# Shaping a minibinder against a lumazine-binding protein

Target sequence: MKKIASVFFLLFYCFFYSQDLKVSDEEIYEVINFIIKDGSQKTFKEIKIITEDPNVKSDSKYYEDKILKEFFNVKDLKVIKDQYKTINDFVLNPKYILNLRIIHKEKLLSYSPSPISFWTEFNKKHGNVAFMFVGKPLFTSDKKRVIINYGYYCGGLCGKGERVILKKEKNIWVIEKVVSGFIS

Starting binder sequence: MTMLDVTPEDYLDHYEGDKPIFTEQYRARFGQDAPDAEVKERFDRFFTQFWGFLESLKESLENQ

Modelled complex:
């Protein structure tokens, strides 16, 4: 009895910790298309281009950690952290984004090594338009909350970025909380 | 990989070269001329923010 109960507990424990959350492209792009729509309503310059958020420098603020612990239990923080491990492998799929031109991180970076030369080259190639950046959506296990980075740049003196918690209510995504952000 | 090694001298060259652009963009956005202090403050925020974004792109690609 004691050894059988211990083996069952270990098998049950391994089962829970070996399960990876599976998120379909349809689920991912439902979120991303909500972000595209919301972001397009907030800028006066046309957004014609989208790229992946780098996600590398946005995660370590003490204030953000406090807010995340208010919104996510320990299980969901673990599920989100596991999804974060491959965040830099996230690549936008053109099948699911119809009204924006995707320019991936590598190509975008190739325009110039400096912020000022970048916008000269960008505007020469694309006109007087903005680009959006969007990160990999990180889901809770029930898929009813997402944490995601997004924003846009529109040249000098024109940019906004946010890290947000989204909530799905009655099959509709809404912004539940702005965790952090910038406006320039 | 660091594609951008910006010295204080490079920073000043970027600011002086782009000050007319930021001044013009400010006028277009707000309908009035910016004080020089506000143009500089906005340039410093833009440069820091967008430079940080470009550095994050480099770091992201290095970690793939």
């Amino acid at each position: 009895m004691k050894k059988i109960a211990s083996v069952f507990f270990l098998l049950f424990y391994c089962f829970f910790y070996s399960q990876d959350l599976k998120v379909s492209d349809e689920e991912i792009y439902e979120v991303i298309n909500f972000i595209i729509k919301d972001g397009s309503q907030k800028t006066f310059k046309e957004i014609k281009i989208i790229t992946e958020d780098p996600n590398v420098k946005s995660d370590s603020k003490y204030y953000e950690d406090k807010i995340l612990k208010e919104f996510f239990n320990v299980k969901d923080l673990k599920v989100i952290k596991d999804q974060y491990k491959t965040i830099n492998d996230f690549v936008l799929n053109p099948k699911y984004i119809l009204n924006l031109r995707i320019i991936h991180k590598e190509k975008l970076l190739s325009y110039s090594p400096s912020p000022i030369s970048f916008w000269t080259e960008f505007n020469k190639k694309h006109g007087n338009v903005a680009f959006m950046f969007v990160g990999k959506p990180l889901f809770t296990s029930d898929k009813k909350r997402v944490i995601i980075n997004y924003g846009y740049y529109c040249g000098g003196l024109c940019g906004k970025g946010e890290r947000v918690i989204l909530k799905k209510e009655k099959n509709i995504w809404v912004i539940e909380k702005v965790v952090s952000g910038f406006i320039s | 990989m660091t594609m951008l090694d910006v010295t204080p001298e490079d920073y000043l060259d970027h600011y002086e070269g782009d000050k007319p652009i930021f001044t013009e963009q400010y006028r277009a956005r707000f309908g009035q001329d910016a004080p020089d202090a506000e143009v500089k403050e906005r340039f410093d925020r833009f440069f820091t923010q967008f430079w940080g974004f470009l550095e994050s792109l480099k770091e992201s690609l290095e970690n793939q």

The target is a lumazine-binding protein from Chryseobacterium, or possibly one domain of it. Its site includes aromatic residues on strands (Phe131, Tyr153, Phe182), helical segments around Leu109 and Trp119, and loops carrying Pro54 and Leu157. The 64-residue binder meets it with two helices.

All structures and outcomes here are computed predictions that no measurement has verified. Each mutant is made from the running best, initially the starting design, and every change is in the binder.

## Along the second helix

Problem: What follows from changing leucine 4 to valine and leucine 57 to proline? Leu4 has no lasting target contact, while Leu57 rests against target Pro54, Lys105 and Leu109.

Solution: The pair is predicted to impair binding. The mutant cannot be placed reliably on the target, probably because proline lacks the backbone hydrogen that a helix needs.

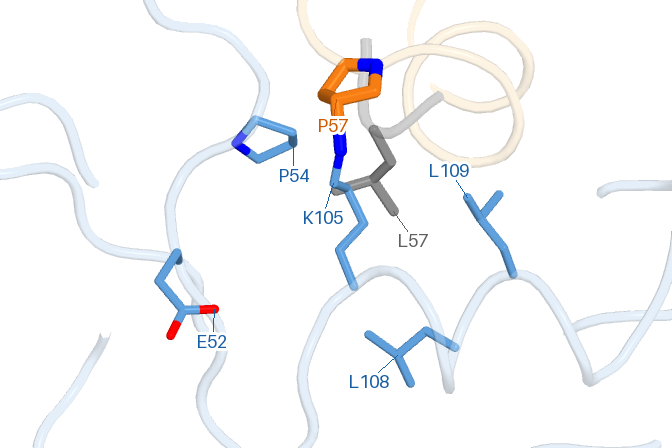
Leucine 57 to proline near target Pro54, Lys105 and Leu109, with the old side chain gray, the new one orange and target residues blue. The close-ups each come from a single predicted structure, whose polar contacts are dashed; the text goes by what most predictions agree on, which may be fewer bonds.

Problem: In the first helix, Phe22 touches target Gly156 and Leu157. In the second, Phe50 sits among target Pro115, Phe118, Trp119, Phe131 and Tyr153. How do phenylalanine 22 to tyrosine and phenylalanine 50 to valine fare?

Solution: Predicted affinity decreases sharply, and no dependable binding arrangement emerges. Valine likely underfills the aromatic pocket, though Tyr22 may contribute.

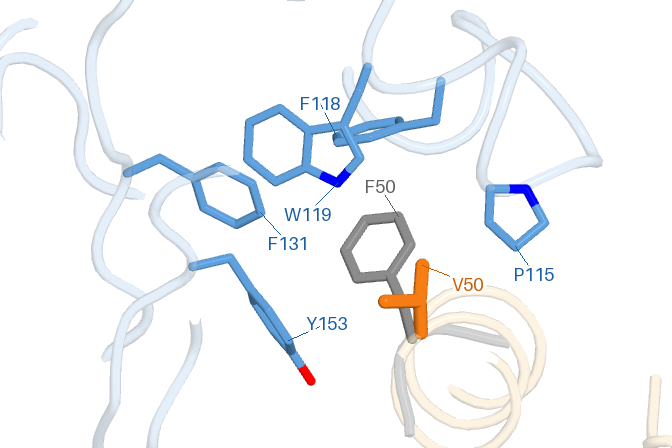
Phenylalanine 50 to valine beside target Phe118, Trp119 and Tyr153.

Problem: Gln49 meets target Phe182, and Lys58 meets target Leu109. What about glutamine 49 to methionine with lysine 58 to isoleucine?

Solution: This mutant is expected to hurt binding. Its placement is uncertain, so contacts offer no explanation.

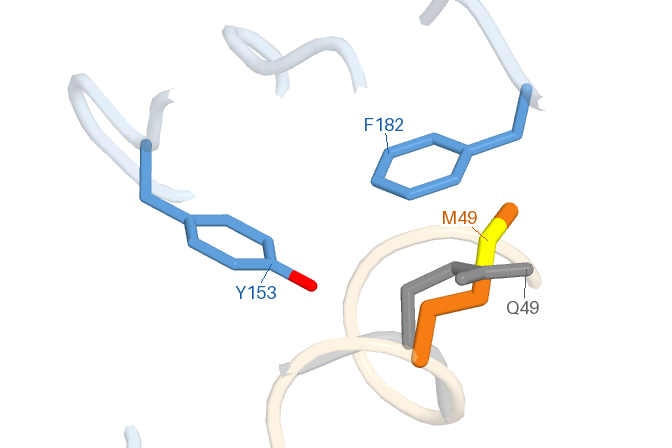
Glutamine 49 to methionine near target Tyr153 and Phe182.

Problem: Consider leucine 4 to tryptophan, at a loop position without steady contacts, and glutamine 49 to alanine, against target Phe182. What happens?

Solution: The changes are predicted to destabilize the complex, leaving its geometry unclear. Alanine may be too short to reach Phe182, or the bulky tryptophan may interfere.

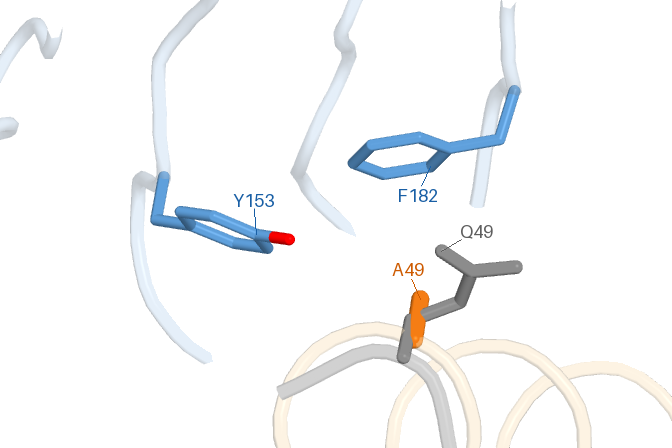
Glutamine 49 to alanine near target Tyr153 and Phe182.

Problem: Leucine 4 to valine, again without steady contacts to lose, accompanies phenylalanine 50 to isoleucine in the target's aromatic pocket. What is the effect?

Solution: Predicted affinity decreases, and the binder has no well-defined position. Although hydrophobic, isoleucine probably cannot reproduce a ring's broad, flat contact.

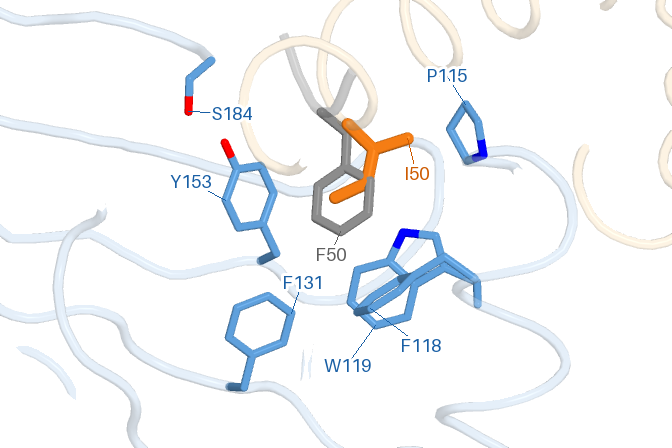
Phenylalanine 50 to isoleucine among target Phe118, Trp119 and Phe131.

## The Pro54 loop and its surroundings

Problem: On the second helix, Arg45 makes no consistent contact and Ser56 touches target Pro54. What do arginine 45 to valine and serine 56 to alanine do?

Solution: They are predicted to improve binding greatly, and this mutant becomes the running best. Val45 meets target Ser184, and Ala56 stays against Pro54. Binder Thr2 now reaches target Ser110, while Met3 and Val6 reach target Pro113. Alanine favors helices and may suit the nonpolar proline ring, but either change could be responsible.

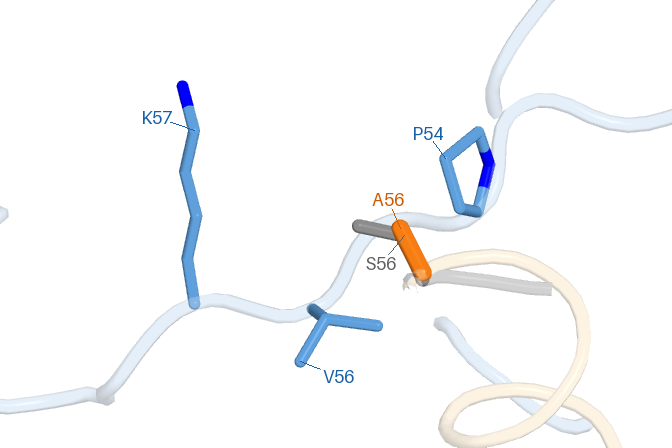
Serine 56 to alanine beside target Pro54, Val56 and Lys57.

Problem: Asp18, in the first helix, hydrogen-bonds to target Ser114 and the Ile116 backbone. Ser60 bonds to target Asn88, Lys105 and the Pro54 backbone. How do aspartate 18 to leucine and serine 60 to tyrosine compare?

Solution: The pair is predicted to destabilize the complex severely. Leu18 touches Ile116 and Tyr60 touches target Asn88, Lys105 and Glu106, but neither keeps the hydrogen bonds. The binder shifts, and its Thr2 and Val6 lose contact. Lost polar pairing and added bulk are plausible causes.

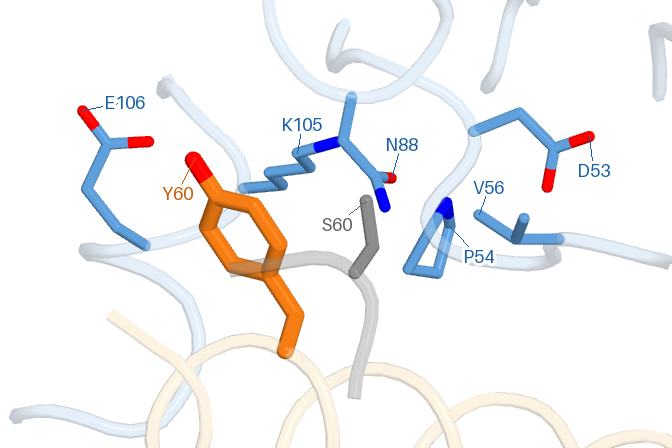
Serine 60 to tyrosine near target Pro54, Asn88 and Lys105.

Problem: Phe53 lies against target Pro54, Phe131, Phe133 and Tyr153, and Ser60 has the bonds just described. What comes of phenylalanine 53 to tyrosine with serine 60 to glutamine?

Solution: Predicted affinity increases, and both changes carry forward. Tyr53 keeps the same neighbors. Gln60 bonds to Asn88 and the Pro54 backbone while leaning on Lys105. Binder Gln49 gains a hydrogen bond to target Tyr153, though binder Gln64 loses its bond to Asn88. Keeping a ring and a polar group probably preserves the fit, but the source of the gain is unresolved.

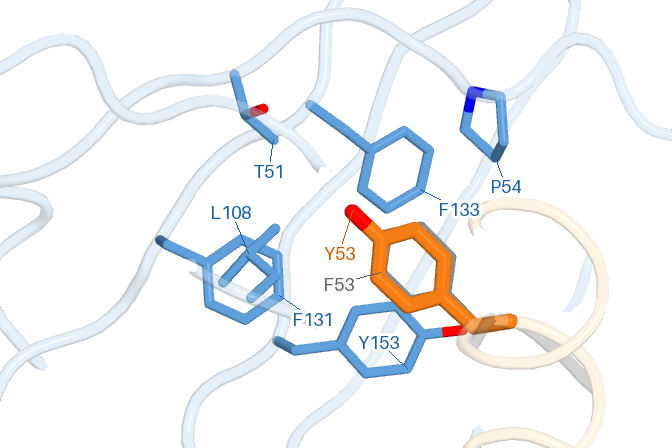
Phenylalanine 53 to tyrosine among target Pro54, Phe131 and Tyr153.

## The aromatic pocket and neighboring strands

Problem: Val6 touches target Pro113, and Phe50 occupies the aromatic pocket. What results from valine 6 to isoleucine and phenylalanine 50 to valine?

Solution: This is expected to hurt binding badly. Ile6 still touches Pro113, but Val50 reaches only target Pro115. Losing the aromatic partners is the likely cause.

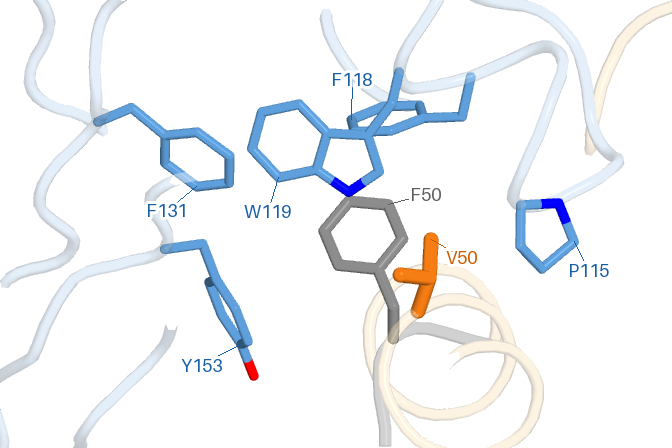
Phenylalanine 50 to valine near target Pro115, Phe118 and Trp119.

Problem: His14, in the first helix, contacts target Pro113 and Ser114. Gln49 bonds to target Tyr153 and touches Phe182 and Ser184. How do histidine 14 to isoleucine and glutamine 49 to isoleucine fare?

Solution: Together they are predicted to stabilize the complex, giving a new running best. Both isoleucines retain their predecessors' neighbors, although the hydrogen bond disappears. Compact nonpolar side chains may suit these proline and aromatic surfaces, though their separate contributions are unknown.

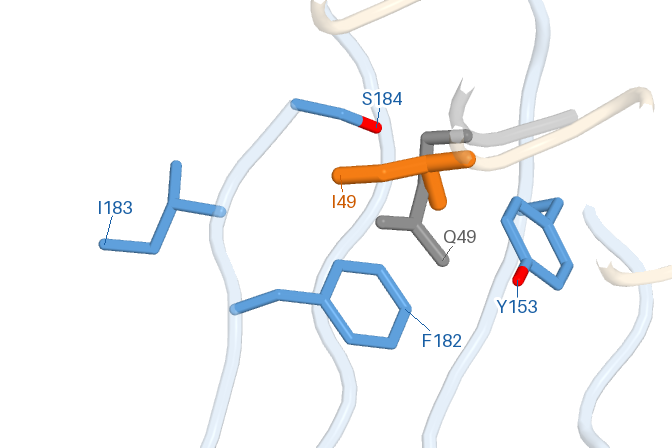
Glutamine 49 to isoleucine beside target Tyr153, Phe182 and Ser184.

Problem: Tyr53 now contacts target Pro54, Phe131 and Tyr153, while Gln60 touches target Pro54 and Lys105 and bonds to Asn88. What about tyrosine 53 to leucine with glutamine 60 to asparagine?

Solution: The mutant is predicted to impair binding. Leu53 keeps the same partners and Asn60 adds hydrogen bonds, while binder Phe46 loses target Trp119. The contacts explain little, though leucine may fit less snugly than a ring.

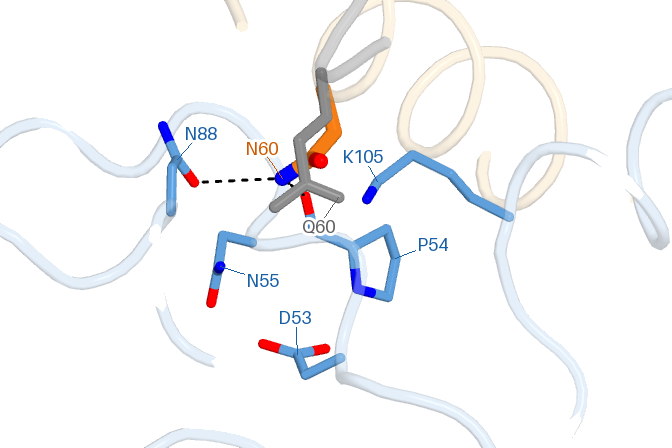
Glutamine 60 to asparagine near target Pro54, Asn88 and Lys105.

Problem: Val45 touches target Ser184, and Ile49 covers target Tyr153, Phe182 and Ser184. What follows from valine 45 to arginine and isoleucine 49 to serine?

Solution: Predicted affinity decreases steeply, with no trustworthy placement of the binder. The polar replacements probably remove nonpolar cover from these strands.

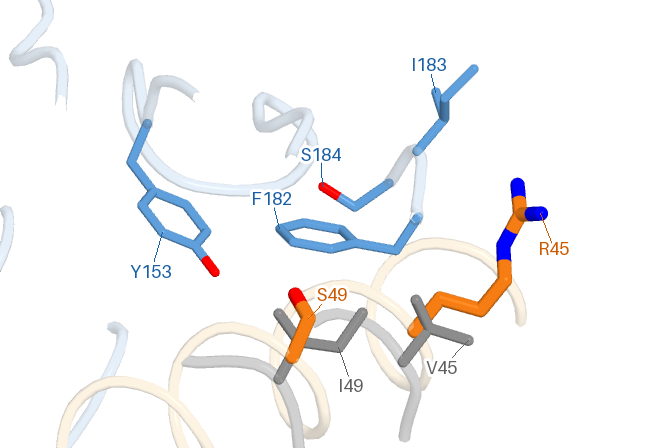
Isoleucine 49 to serine and valine 45 to arginine near target Tyr153, Phe182 and Ser184.

Problem: Phe50 sits in the aromatic pocket, whereas Asn63 only grazes target Lys57. What do phenylalanine 50 to tyrosine and asparagine 63 to serine do?

Solution: They are predicted to impair binding greatly. Tyr50 bonds to the target's Gly155 backbone but loses Phe118 and Phe131, and binder Phe46 loses target Trp119. Accommodating the hydroxyl probably displaces the ring.

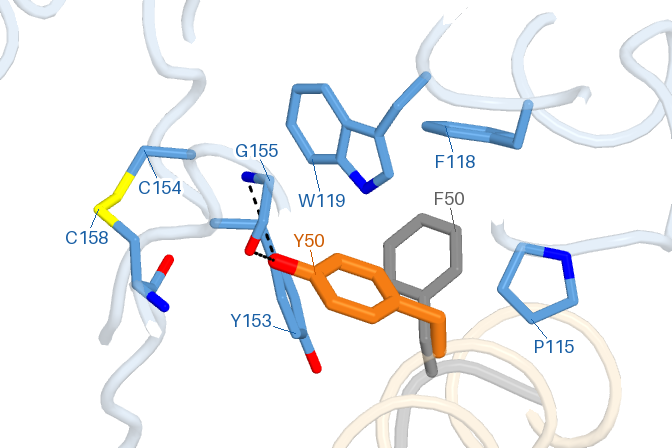
Phenylalanine 50 to tyrosine beside target Trp119, Tyr153 and Gly155.

Problem: Take phenylalanine 50 to lysine, in that same pocket, with glutamate 59 to aspartate, where Glu59 touches target Lys57. How does the complex respond?

Solution: The changes are predicted to destabilize it strongly. Lys50 retains only target Pro115 and Phe118, and Asp59 has no steady partner. Binder Tyr26 and Arg42 also lose target Leu157. A charge in this nonpolar pocket is likely costly.

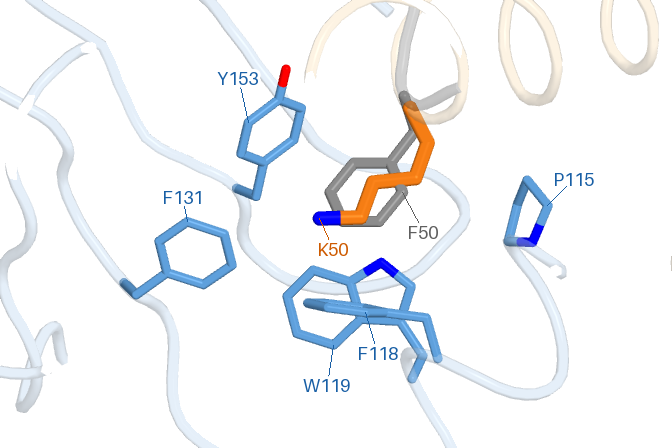
Phenylalanine 50 to lysine among target Pro115, Phe118 and Trp119.

Problem: Phe50 contacts the aromatic pocket, and Leu54, a turn away, contacts target Pro113 and Phe118. What comes of phenylalanine 50 to isoleucine with leucine 54 to proline?

Solution: The pair is expected to hurt binding substantially, and no reliable bound structure results. Proline probably distorts the helix, compounding the loss of the ring.

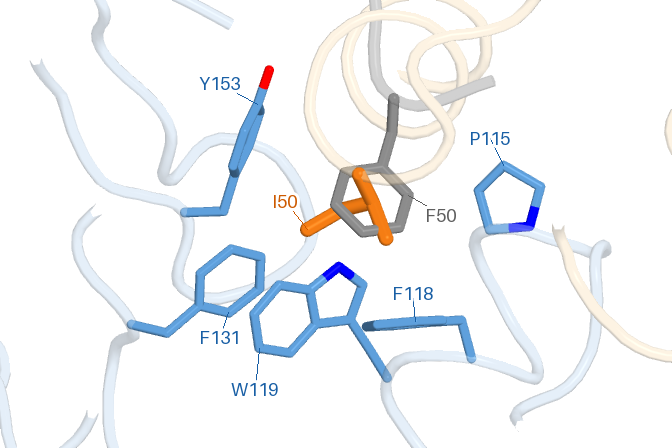
Phenylalanine 50 to isoleucine, overlaid on the earlier design's pose, near target Phe118, Trp119 and Tyr153.

## What the target wants

The best design overall is: MTMLDVTPEDYLDIYEGDKPIFTEQYRARFGQDAPDAEVKERFDVFFTIFWGYLEALKEQLENQ

It carries histidine 14 to isoleucine, arginine 45 to valine, glutamine 49 to isoleucine, phenylalanine 53 to tyrosine, serine 56 to alanine and serine 60 to glutamine. Its predicted affinity is far higher than the starting design's, and its interface is modelled with confidence.

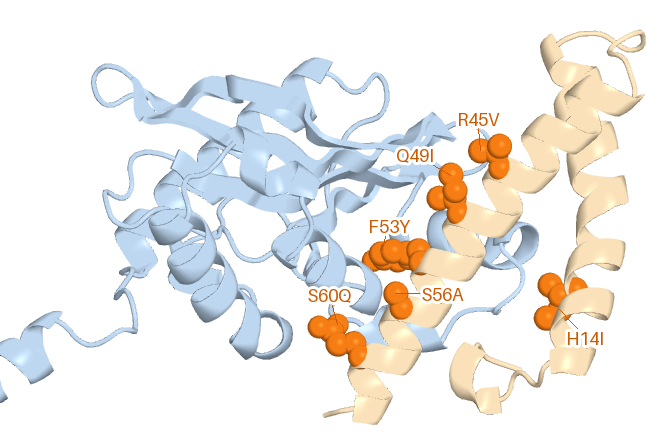
The final complex, with the target pale blue, the binder pale orange and changed side chains as orange spheres.

The predictions favor a largely nonpolar second helix centered on binder Phe50, seated among target Pro115, Phe118, Trp119, Phe131 and Tyr153. Every mutant replacing it fares worse, although each also carries another change. Around it, they favor branched nonpolar residues at binder positions 45 and 49, an aromatic ring at 53 and a small residue at 56. Hydrophobicity alone is no guarantee, as the mutants with methionine or alanine at 49 suggest.

Toward the edges, the favored binder has isoleucine at 14 and hydrogen-bonding side chains at 18 and 60, facing target Ser114 and Asn88 respectively. These preferences also rest on paired changes. The predictions argue against proline within the second helix, against trading those polar bonds for bulk, and against aliphatic, charged or hydroxyl-bearing replacements for Phe50.